# Two Helices Against an SseB N-Terminal Domain Protein: A Study in Substitutions

Tyr52 of the target is a good place to begin. It is a broad aromatic ring on a strand, and in the starting model six binder residues gather around it: Arg10 and Leu13 from the first helix, and Leu53, Glu56, Leu57 and Asn60 from the second. What do such neighbours need to be?

The target is the SseB protein N-terminal domain-containing protein from Rhodococcus. Around Tyr52 lie greasy residues such as Leu55, Trp57 and Val105. To one side sits a charged corner with Asp73 and Arg74; to the other, a surface built from Phe18, Pro25, Leu28, Met114 and a run of prolines. The binder is a 64-residue minibinder whose two helices both face this site.

Every structure and every outcome below is computed, not measured, and any of them may be mistaken.

Target sequence: MGALDDGCGELLAEIDAFYQGFGQPDALTAALRSALLLVPVTGDDRLLTSDYGGLTWICVFTSEVAYARYLADRGEFEHGGFRALLGSRVVDELIPALDRPAGVVVDVAGASPMAFPPMEVRA

Starting design: KKLSFKKKLRKALKKNSDYWLKYYKEKAKKAKEKGDKKRYEAYMKMVKIYENLIKELKKNEKKQ

Predicted structure:
Amino acid sequence: MGALDDGCGELLAEIDAFYQGFGQPDALTAALRSALLLVPVTGDDRLLTSDYGGLTWICVFTSEVAYARYLADRGEFEHGGFRALLGSRVVDELIPALDRPAGVVVDVAGASPMAFPPMEVRA
Amino acid sequence: KKLSFKKKLRKALKKNSDYWLKYYKEKAKKAKEKGDKKRYEAYMKMVKIYENLIKELKKNEKKQ
């Protein structure tokens, strides 16, 4: 029984294909854009991010279980909740509203984490 | 001592940064062949960002 809807199901399938060696970048990007992502926020309504390599990385999850897994792995249970946003809104609205280049990391504590490039311009 | 988001982020990036660098290089090449200067410059900016990212990941790998 799937824990995710079809939008997240397609993203997870494309990430799995990447790890199997069959991944296609355009398919991964399209699947991210159509996925319903859980976007954690801190207690002051700030995003869960980390800076690395000159980029800001926004942490998102495909399910509440995936988010809970991340928190449990850290030994922390502090969270301000999350917002459910389509990946297209994350890429086209949330990231451009930051004043710095940002990428997205999906399910960072999971078995198959996937980091997506920043500043993907949609034609 | 708790495992930081940054350490987990580095693990994810190690798995797929070369993949995205290759992608942007191919996109830049195709944009140049089409004479699409704006897209070429945008893709090359991403190439430079990922080249720096990979260098940073290799430095941390040596310390491991």
């Amino acid at each position: 029984m799937g824990a995710l809807d079809d939008g997240c199901g397609e993203l997870l399938a494309e990430i799995d294909a990447f790890y199997q060696g069959f991944g296609q970048p355009d398919a991964l990007t399209a699947a991210l854009r159509s996925a319903l992502l859980l976007v954690p926020v801190t207690g002051d309504d700030r995003l869960l991010t980390s800076d690395y390599g000159g980029l800001t990385w926004i942490c998102v999850f495909t399910s509440e279980v995936a988010y809970a897994r991340y928190l449990a792995d850290r030994g922390e249970f502090e969270h301000g909740g999350f917002r459910a946003l389509l990946g297209s809104r994350v890429v086209d609205e949330l990231i451009p509203a930051l004043d710095r280049p940002a990428g997205v990391v999906v399910d960072v504590a999971g078995a198959s984490p996937m980091a997506f490039p920043p500043m993907e311009v949609r034609a | 001592k708790k495992l930081s988001f940054k350490k987990k982020l580095r693990k994810a990036l190690k798995k797929n940064s070369d993949y995205w660098l290759k992608y942007y290089k191919e996109k830049a090449k195709k944009a140049k062949e089409k004479g699409d200067k704006k897209r070429y410059e945008a893709y090359m900016k991403m190439v430079k960002i990922y080249e720096n990212l990979i260098k940073e990941l290799k430095k941390n790998e040596k310390k491991q």

Each variant is compared with the running best, which at first is the starting design. A variant predicted to be better takes its place; otherwise the running best stays as it was.

## 1. Asn16 to glutamine

Problem: Asn16 sits on the binder's first helix and packs against the target's Phe18, Met114 and Ala115. N16Q keeps the amide and lengthens the side chain. What's N16Q likely to do to binding?

Solution: Likely nothing, by prediction; the running best stays. Gln16 still packs on Phe18 and Met114, and its side chain gains modelled hydrogen bonds to the target's Tyr19 and to the backbone of Pro113 and Ala115. Elsewhere, binder Lys6 loses a hydrogen bond to the backbone of Asp51, and binder Tyr19 loses one to the backbone of Gln24. The new polar contacts are perhaps offset by those lost.

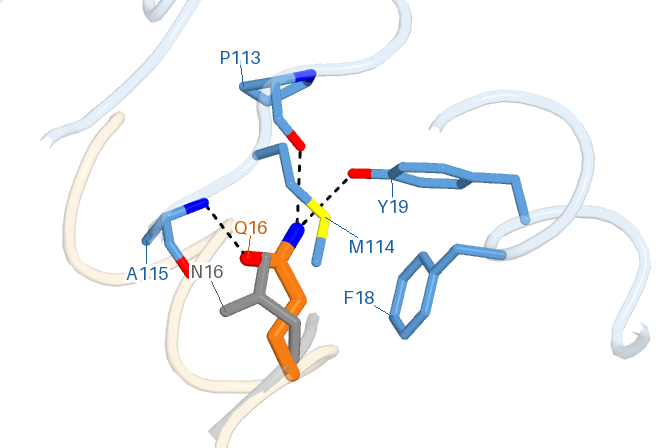
Close-up of N16Q, with the old side chain gray, the new one orange and the target's residues, including Phe18, Tyr19 and Met114, in blue. Only one of the repeated predictions is pictured each time, with dashes for its possible hydrogen bonds; the text follows the consensus of the predictions, so the two can differ.

## 2. Lys27 and Glu56

Problem: Lys27, on the first helix, makes only slight contact with the target's Asp26. Glu56, on the second, packs on Tyr52. The variant K27R/E56D keeps the charge at both places but changes the side chains' size. Is predicted binding to the target enhanced by the K27R/E56D variant?

Solution: No, essentially unaltered, so neither substitution is kept. Arg27 now forms a modelled salt bridge with Asp26, while the shorter Asp56 only grazes Tyr52 and Gly53. A gain at one position may be balancing a loss at the other, but the pair cannot be separated here.

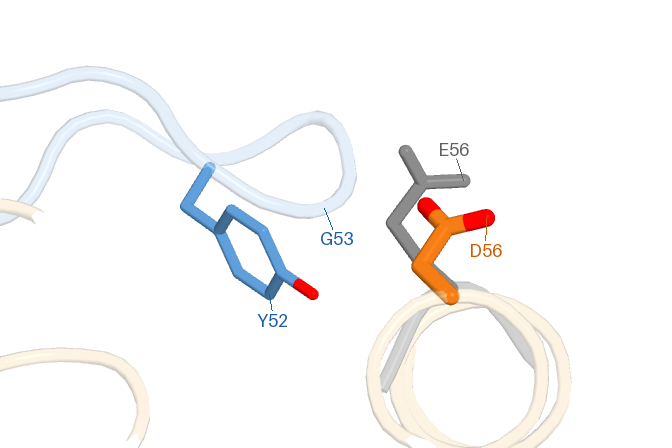
Close-up of E56D beside the target's Tyr52 and Gly53.

## 3. Lys11 and Tyr19

Problem: Lys11 has no steady contact with the target. Binder Tyr19, also on the first helix, is much busier: its ring packs on Phe18, Gly23, Pro25 and Leu28, and its side chain hydrogen-bonds to the backbone of Gly23 and Gln24. The variant K11R/Y19F swaps one positive residue for another and strips the hydroxyl from the tyrosine. Can the K11R/Y19F variant out-bind the running best?

Solution: Yes, it is predicted to, and both substitutions carry forward. Phe19 gives up the hydrogen bonds but keeps all four packing partners and adds Gln24 and Met114. A purely greasy ring probably suits this largely greasy patch. Arg11 shows no steady contact, yet the two changes came together, so the credit stays shared.

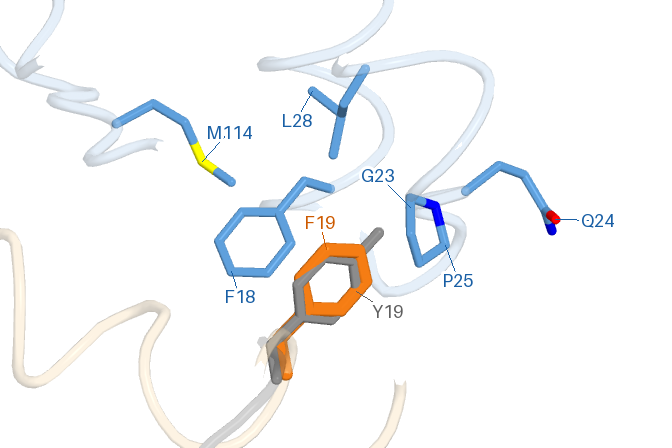
Close-up of Y19F among the target's Phe18, Gly23, Gln24, Pro25, Leu28 and Met114.

## 4. Leu57 to tryptophan

Problem: Leu57, near the end of the second helix, packs on the target's Tyr52, and its backbone hydrogen-bonds to the same residue. L57W puts a far larger aromatic side chain there. Would you expect L57W to destabilise the binder–target complex?

Solution: Yes, the complex is likely destabilised, and leucine stays. Trp57 hardly meets Tyr52, and the neighbouring Asn60 loses its hydrogen bond to that tyrosine. Binder Leu53 picks up Gly53 and Trp57 of the target, without rescuing the prediction. The likely reason is size: tryptophan seems too bulky to settle where leucine did.

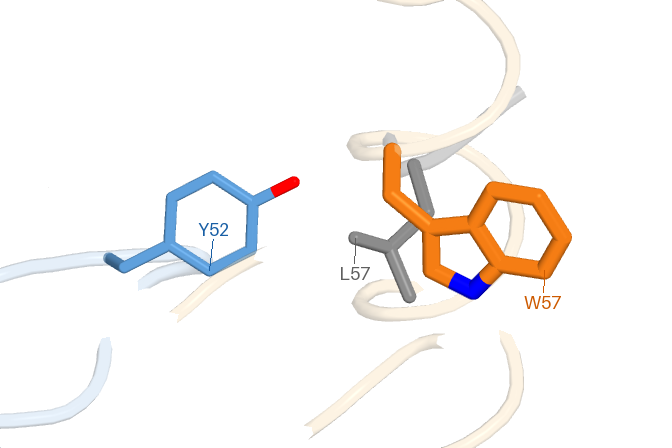
Close-up of L57W beside the target's Tyr52.

## 5. Arg10 and Phe19

Problem: Arg10 packs on the target's Tyr52. Phe19 packs on Phe18, Gly23, Gln24, Pro25, Leu28 and Met114. The variant R10Q/F19T removes a positive charge from the first and an aromatic ring from the second. Does the R10Q/F19T variant hold on to the target more tightly?

Solution: Seemingly not; its predicted grip loosens badly, and the running best is unchanged. Gln10 still packs on Tyr52, but Thr19 keeps only Phe18 of its six partners. Nearby, Trp20 loses Thr29 and Met114. Threonine is probably too small to cover this patch, though the pairing means the loss cannot be pinned on it alone.

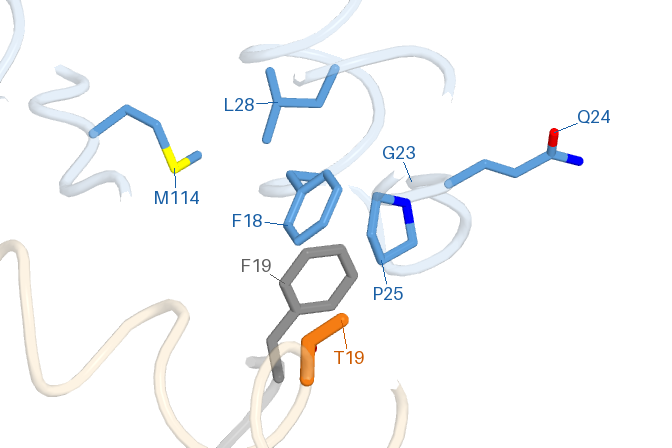
Close-up of F19T with the target's Phe18, Gly23, Gln24, Pro25, Leu28 and Met114.

## 6. Leu9 to tyrosine

Problem: Leu9, on the first helix, rests against the target's Trp57 and Val105. L9Y offers a larger ring carrying a hydroxyl. Could you give me your best estimate of whether L9Y strengthens, weakens or preserves binding to the target?

Solution: Weakens, by this computed estimate, so Leu9 remains. Tyr9 keeps Val105 and reaches Val108 and Pro113, but leaves Trp57. Its neighbours shift too: Phe5 loses Cys59, Lys8 loses Ala109 and Leu13 loses Trp57, while Leu3 gains contacts with Ser50 and Tyr70. The bigger side chain may be displacing the greasy packing around it.

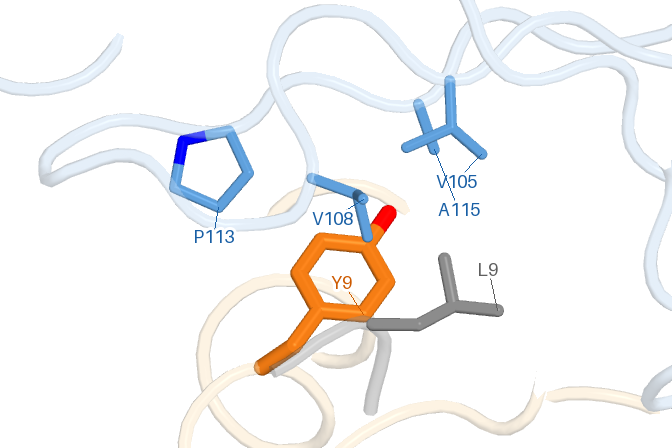
Close-up of L9Y near the target's Val105, Val108, Pro113 and Ala115, with the old binder laid onto the new pose.

## 7. Lys2 and Glu56

Problem: Lys2, at the start of the first helix, packs on the target's Asp73. Glu56 packs on Tyr52, and its backbone hydrogen-bonds there too. The variant K2Y/E56K trades a charge for a ring at one position and reverses the charge at the other. What's K2Y/E56K likely to do to binding?

Solution: Likely nothing, as modelled; neither substitution is adopted. Tyr2 leaves Asp73 and makes only passing contact with Thr49. Lys56 still packs on Tyr52 and adds Gly53, though the backbone hydrogen bond is gone. One inference is that neither position depends heavily on its charge, but opposite effects could also be cancelling.

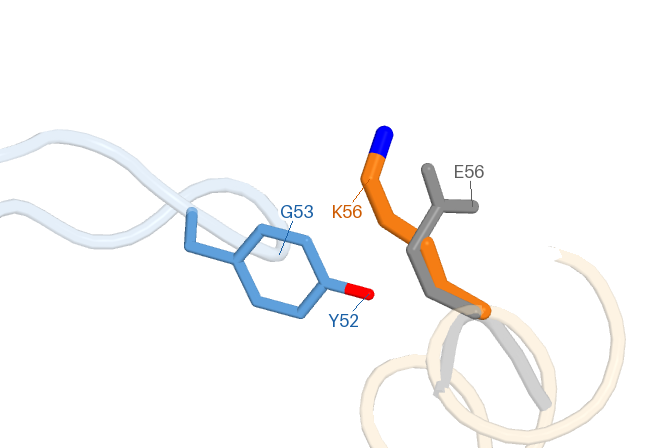
Close-up of E56K beside the target's Tyr52 and Gly53.

## 8. Asn16 and Tyr24

Problem: Asn16 still packs on Phe18, Met114 and Ala115, and Tyr24, further along the same helix, packs on the target's Pro117. The variant N16Y/Y24V adds a ring at the first position and removes one at the second. Is predicted binding to the target enhanced by the N16Y/Y24V variant?

Solution: No, heavily diminished, and both original residues stay. Tyr16 packs on Phe18, Tyr19 and Met114, and its side chain hydrogen-bonds to the backbone of Phe18 and Tyr19. Yet binder Phe19 loses Gln24, Leu28 and Met114, and Val24 has no steady contact at all. The large ring at 16 may crowd Phe19, but the lost ring at 24 could matter as much.

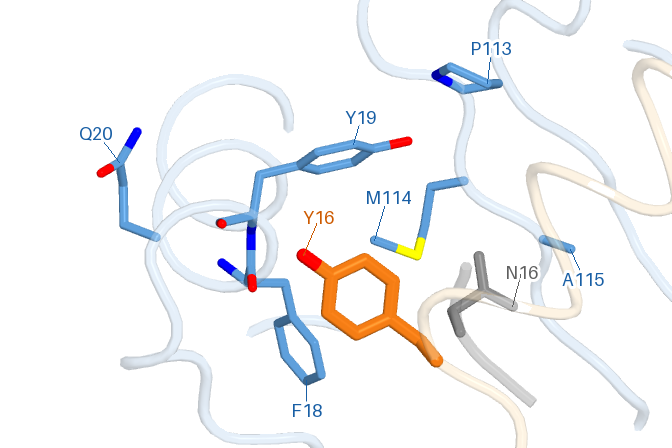
Close-up of N16Y with target residues including Phe18, Tyr19, Met114 and Ala115.

## 9. Arg10 to lysine

Problem: Arg10 lies over the target's Tyr52. R10K retains the positive charge and a long side chain, but changes the group at its tip. Can the R10K variant out-bind the running best?

Solution: No, it is predicted to tie, and arginine stays. Lys10 packs on Tyr52 just as Arg10 did; the only other change is that Trp20 loses touch with Thr29. Both side chains are long and positively charged, which probably makes them interchangeable here.

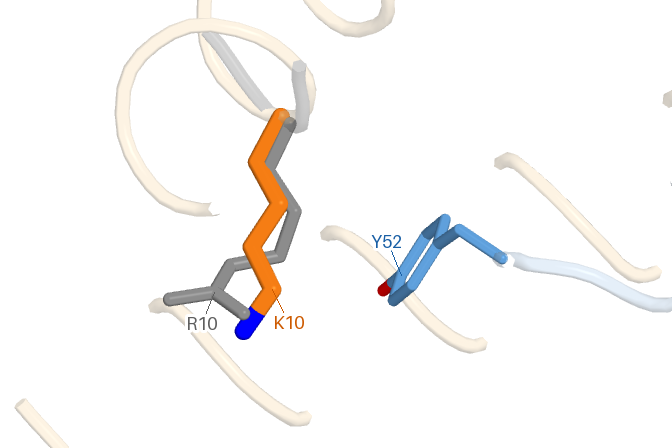
Close-up of R10K beside the target's Tyr52.

## 10. Asn52 to serine

Problem: Asn52, on the second helix, has only a fleeting contact with the target's Gly53. N52S makes the side chain smaller while keeping it polar. Would you expect N52S to destabilise the binder–target complex?

Solution: No, complex stability likely stays the same, and the running best keeps its asparagine. Ser52 makes no steady contact with the target. Since Asn52 offered so little to begin with, there was probably little to lose.

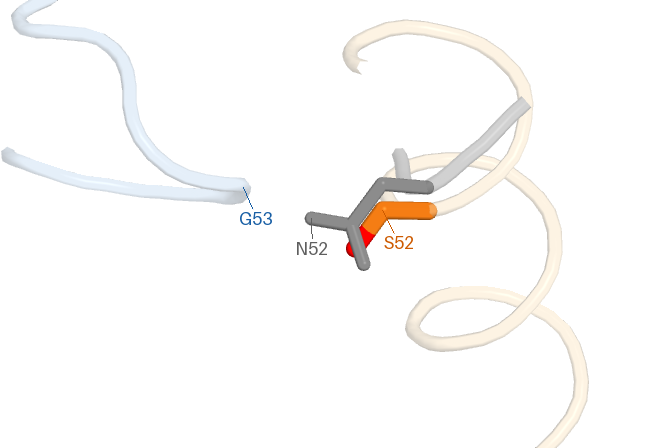
Close-up of N52S near the target's Gly53.

## 11. Leu9 to tryptophan

Problem: Leu9 again, packed on the target's Trp57 and Val105. L9W brings in the largest of the aromatic side chains. Does the L9W variant hold on to the target more tightly?

Solution: Seemingly not; its predicted grip loosens, and leucine stays. Trp9 touches Tyr52, Val105, Val108 and Pro113, more partners than leucine had, but Trp57 is no longer among them. Phe5 loses Ser50 and Cys59, and Lys8 loses its salt bridge with Asp73. As with tyrosine, the added bulk probably disturbs the neighbours more than its own contacts repay.

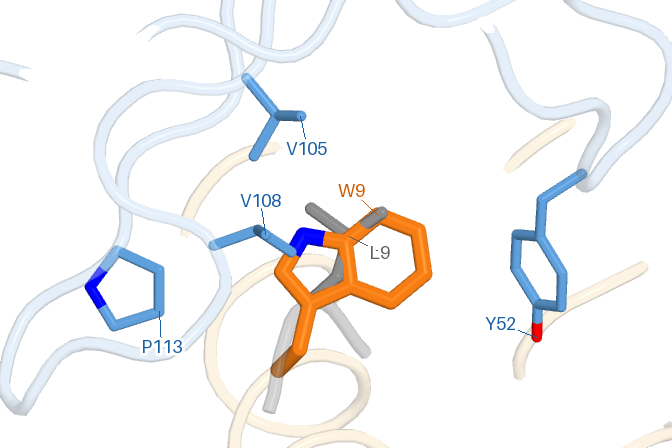
Close-up of L9W near the target's Tyr52, Val105, Val108 and Pro113, with the old binder laid onto the new pose.

## 12. Leu57 to lysine

Problem: Leu57 packs on Tyr52 and hydrogen-bonds to it through its backbone. L57K swaps a greasy side chain for a long, charged one. Could you give me your best estimate of whether L57K strengthens, weakens or preserves binding to the target?

Solution: Weakens, by this modelled estimate; the running best stands. Lys57 has no steady contact with the target, and Trp20 also loses Thr29. A charged side chain gains little from lying against an aromatic face that leucine could cover, which is a plausible reason for the loss.

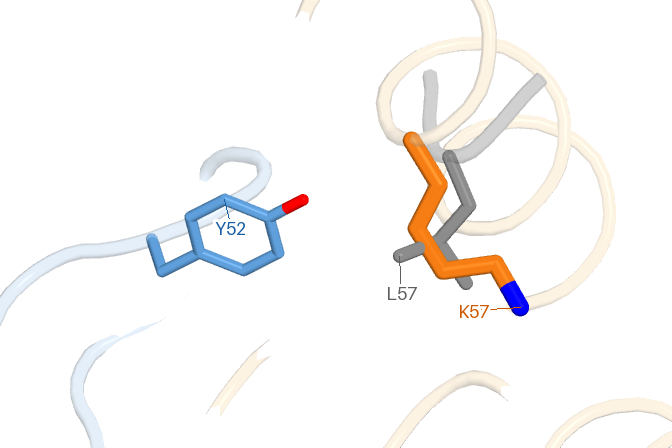
Close-up of L57K beside the target's Tyr52.

## 13. Leu13 and Phe19

Problem: Leu13, in the middle of the first helix, packs on the target's Tyr52, Trp57 and Ala115. Phe19 covers Phe18, Gly23, Gln24, Pro25, Leu28 and Met114. The variant L13P/F19Y puts a proline in the helix and returns the hydroxyl at position 19. What's L13P/F19Y likely to do to binding?

Solution: Likely diminish it, and by a large margin, so neither substitution is taken up. Pro13 keeps only Ala115. Tyr19 packs on just Phe18 and Pro25, though its side chain regains a hydrogen bond to the backbone of Gly23. Proline fits poorly inside a helix, which is a likely contributor, but this pair does not reveal each change's share.

## 14. Lys1 to serine

Problem: Lys1 is the binder's first residue, in a short loop ahead of the first helix, with no steady contact with the target. K1S replaces a long, charged side chain with a small, neutral one. Is predicted binding to the target enhanced by the K1S variant?

Solution: Yes, enhanced, and Ser1 joins the running best. The backbone of Ser1 now forms modelled hydrogen bonds with the backbone of Asp73 and Arg74, and Arg11 packs on Pro113. Because the new bonds at position 1 run through the backbone, serine's contribution may simply be its small size, which could let the chain's end come close.

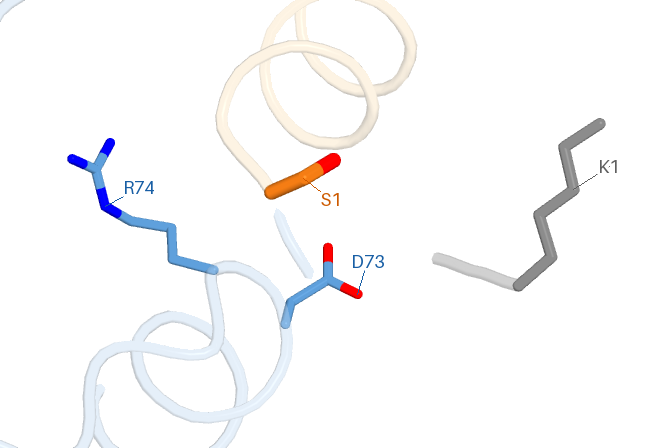
Close-up of K1S at the target's Asp73 and Arg74, with the old binder laid onto the new pose.

## 15. Leu13 to alanine

Problem: Leu13 packs on Tyr52, Trp57 and Ala115 of the target. L13A trims the side chain while leaving a residue that is comfortable in a helix. Can the L13A variant out-bind the running best?

Solution: No, it is predicted to fall far short, and leucine stays. Ala13 keeps only Trp57. Leu53 loses Tyr52, and Arg11 loses both Pro113 and its hydrogen bond to the backbone of Gly110. Phe5 and Leu9 find some new contacts, but not enough to compensate. Alanine is probably too small to fill leucine's place.

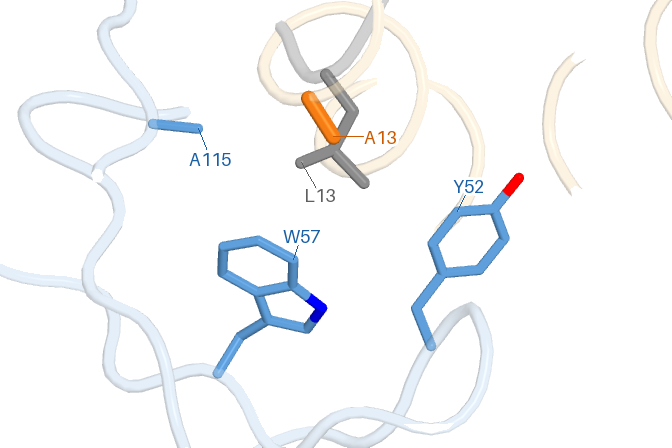
Close-up of L13A beside the target's Tyr52, Trp57 and Ala115.

## 16. Leu53 to aspartate

Problem: Leu53, on the second helix, packs on the target's Tyr52. L53D replaces it with a shorter, negatively charged side chain. Would you expect L53D to destabilise the binder–target complex?

Solution: Yes, the complex is likely destabilised, and severely, so Leu53 stays. Asp53 has no steady contact with the target. On the other helix, Leu13 loses Ala115 and Arg11 loses Pro113 and its bond to the Gly110 backbone. A charged group is probably a poor tenant among greasy and aromatic neighbours.

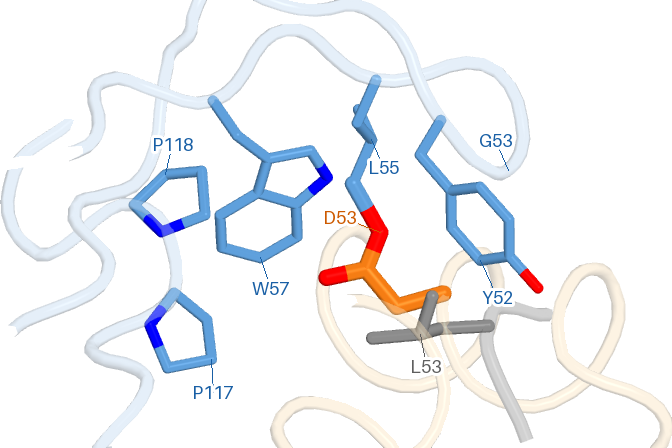
Close-up of L53D with target residues including Tyr52, Leu55 and Trp57.

## 17. Arg39 to lysine

Problem: Arg39, on the second helix, forms a salt bridge with the target's Glu120. R39K keeps the charge but changes the group that carries it. Does the R39K variant hold on to the target more tightly?

Solution: Seemingly not; its predicted grip stays similar, and arginine is retained. Lys39 makes no steady contact, so the salt bridge vanishes from the model at no visible cost. That bridge was probably worth little to the predicted binding.

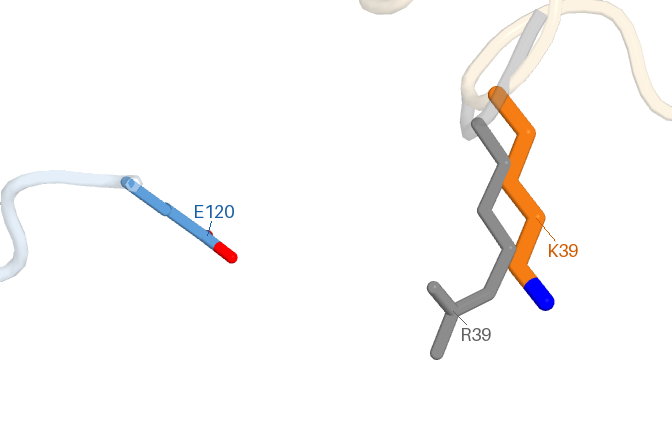
Close-up of R39K near the target's Glu120.

## 18. Asn16 to threonine

Problem: Asn16 returns, packed on Phe18, Met114 and Ala115. N16T gives a compact side chain with a methyl group and a hydroxyl in place of the amide. Could you give me your best estimate of whether N16T strengthens, weakens or preserves binding to the target?

Solution: Strengthens, by this computed estimate, and Thr16 carries forward. Thr16 keeps Phe18 and Met114 but lets go of Ala115. At the charged corner, Ser4 gains a hydrogen bond to Asp73, and Phe5 packs on Asp73 and Arg74. Against that, Lys6 loses its bond to the Asp51 backbone, Leu9 loses Val105 and Leu13 loses Ala115. A compact, less polar side chain may suit Phe18 and Met114, but the mixed contacts do not fully explain the gain.

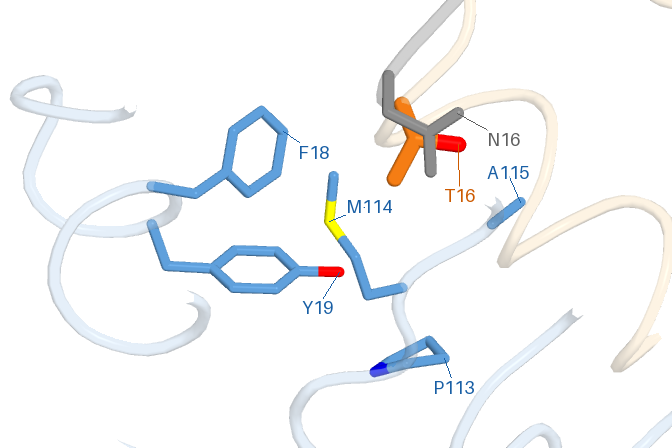
Close-up of N16T with target residues including Phe18, Tyr19, Met114 and Ala115.

## 19. Lys2 to tyrosine

Problem: In the current model Lys2 has only light contact with the target's Asp73 and Arg74. K2Y tries the aromatic ring here by itself. What's K2Y likely to do to binding?

Solution: Likely nothing, by prediction, so lysine stays. Tyr2 packs on Arg74, and Ser4 now packs on Asp73. These small gains leave the prediction where it was, perhaps because position 2 lies at the margin of the interface.

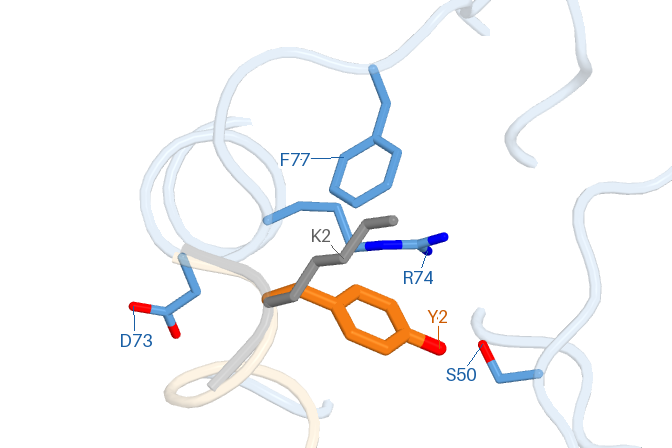
Close-up of K2Y near the target's Ser50, Asp73, Arg74 and Phe77.

## What this target wants from a binder

The overall best is the N16T variant, which also carries K11R, Y19F and K1S. It is predicted to bind far better than the starting design, with a confidently modelled interface.

Final design: SKLSFKKKLRRALKKTSDFWLKYYKEKAKKAKEKGDKKRYEAYMKMVKIYENLIKELKKNEKKQ

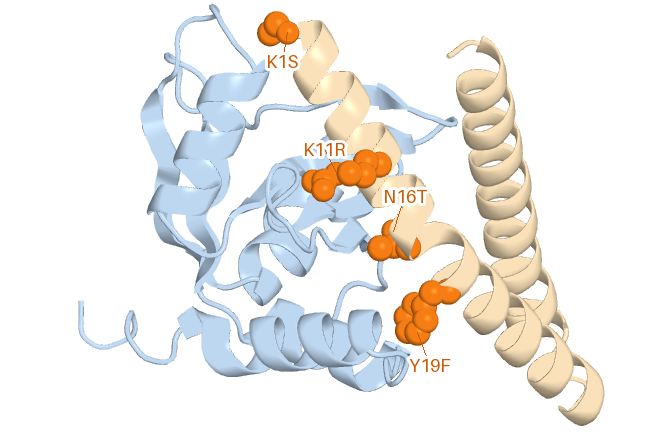
The whole final complex, with the target pale blue, the binder pale orange and the side chains that differ from the start shown as orange spheres.

Around the target's Tyr52 and Trp57, the predictions favor leucine at binder positions 9, 13, 53 and 57. Each has a job that its replacements did not fill. Position 9 should avoid tyrosine and tryptophan; 57 should avoid tryptophan and lysine; 13 should not shrink to alanine; 53 should not become aspartate. The steepest predicted losses from single substitutions came at 13 and 53, which marks them as the heart of the interface.

Against Phe18, Pro25, Leu28 and Met114, the predictions favor phenylalanine at position 19. The doubt is that every change there came with another: tyrosine to phenylalanine with K11R, threonine with R10Q, and the return to tyrosine with L13P. Position 16, next to this patch, favors compact threonine. Glutamine merely matched asparagine, and tyrosine fared badly, though only alongside Y24V, so the value of the ring at 24 is also unsettled.

At the corner formed by Asp73 and Arg74, a small serine at position 1 is favored, probably because it lets the backbone approach.

Other positions look forgiving. Arginine and lysine serve equally at 10, lysine and tyrosine at 2, arginine and lysine at 39, and asparagine and serine at 52. Position 56 accepted aspartate and lysine, but only in pairs that could hide opposing effects. Trp20, Phe5 and Ile49 have many or well-placed contacts in the final model but were never varied, so their importance remains an inference.

The broad lesson is that an added contact is not always an improvement. Several variants gained hydrogen bonds, a salt bridge or new packing partners without any predicted benefit. For this target, the predictions favor well-fitted greasy side chains at the center, compact residues where space seems tight, and little reliance on charge at the edges.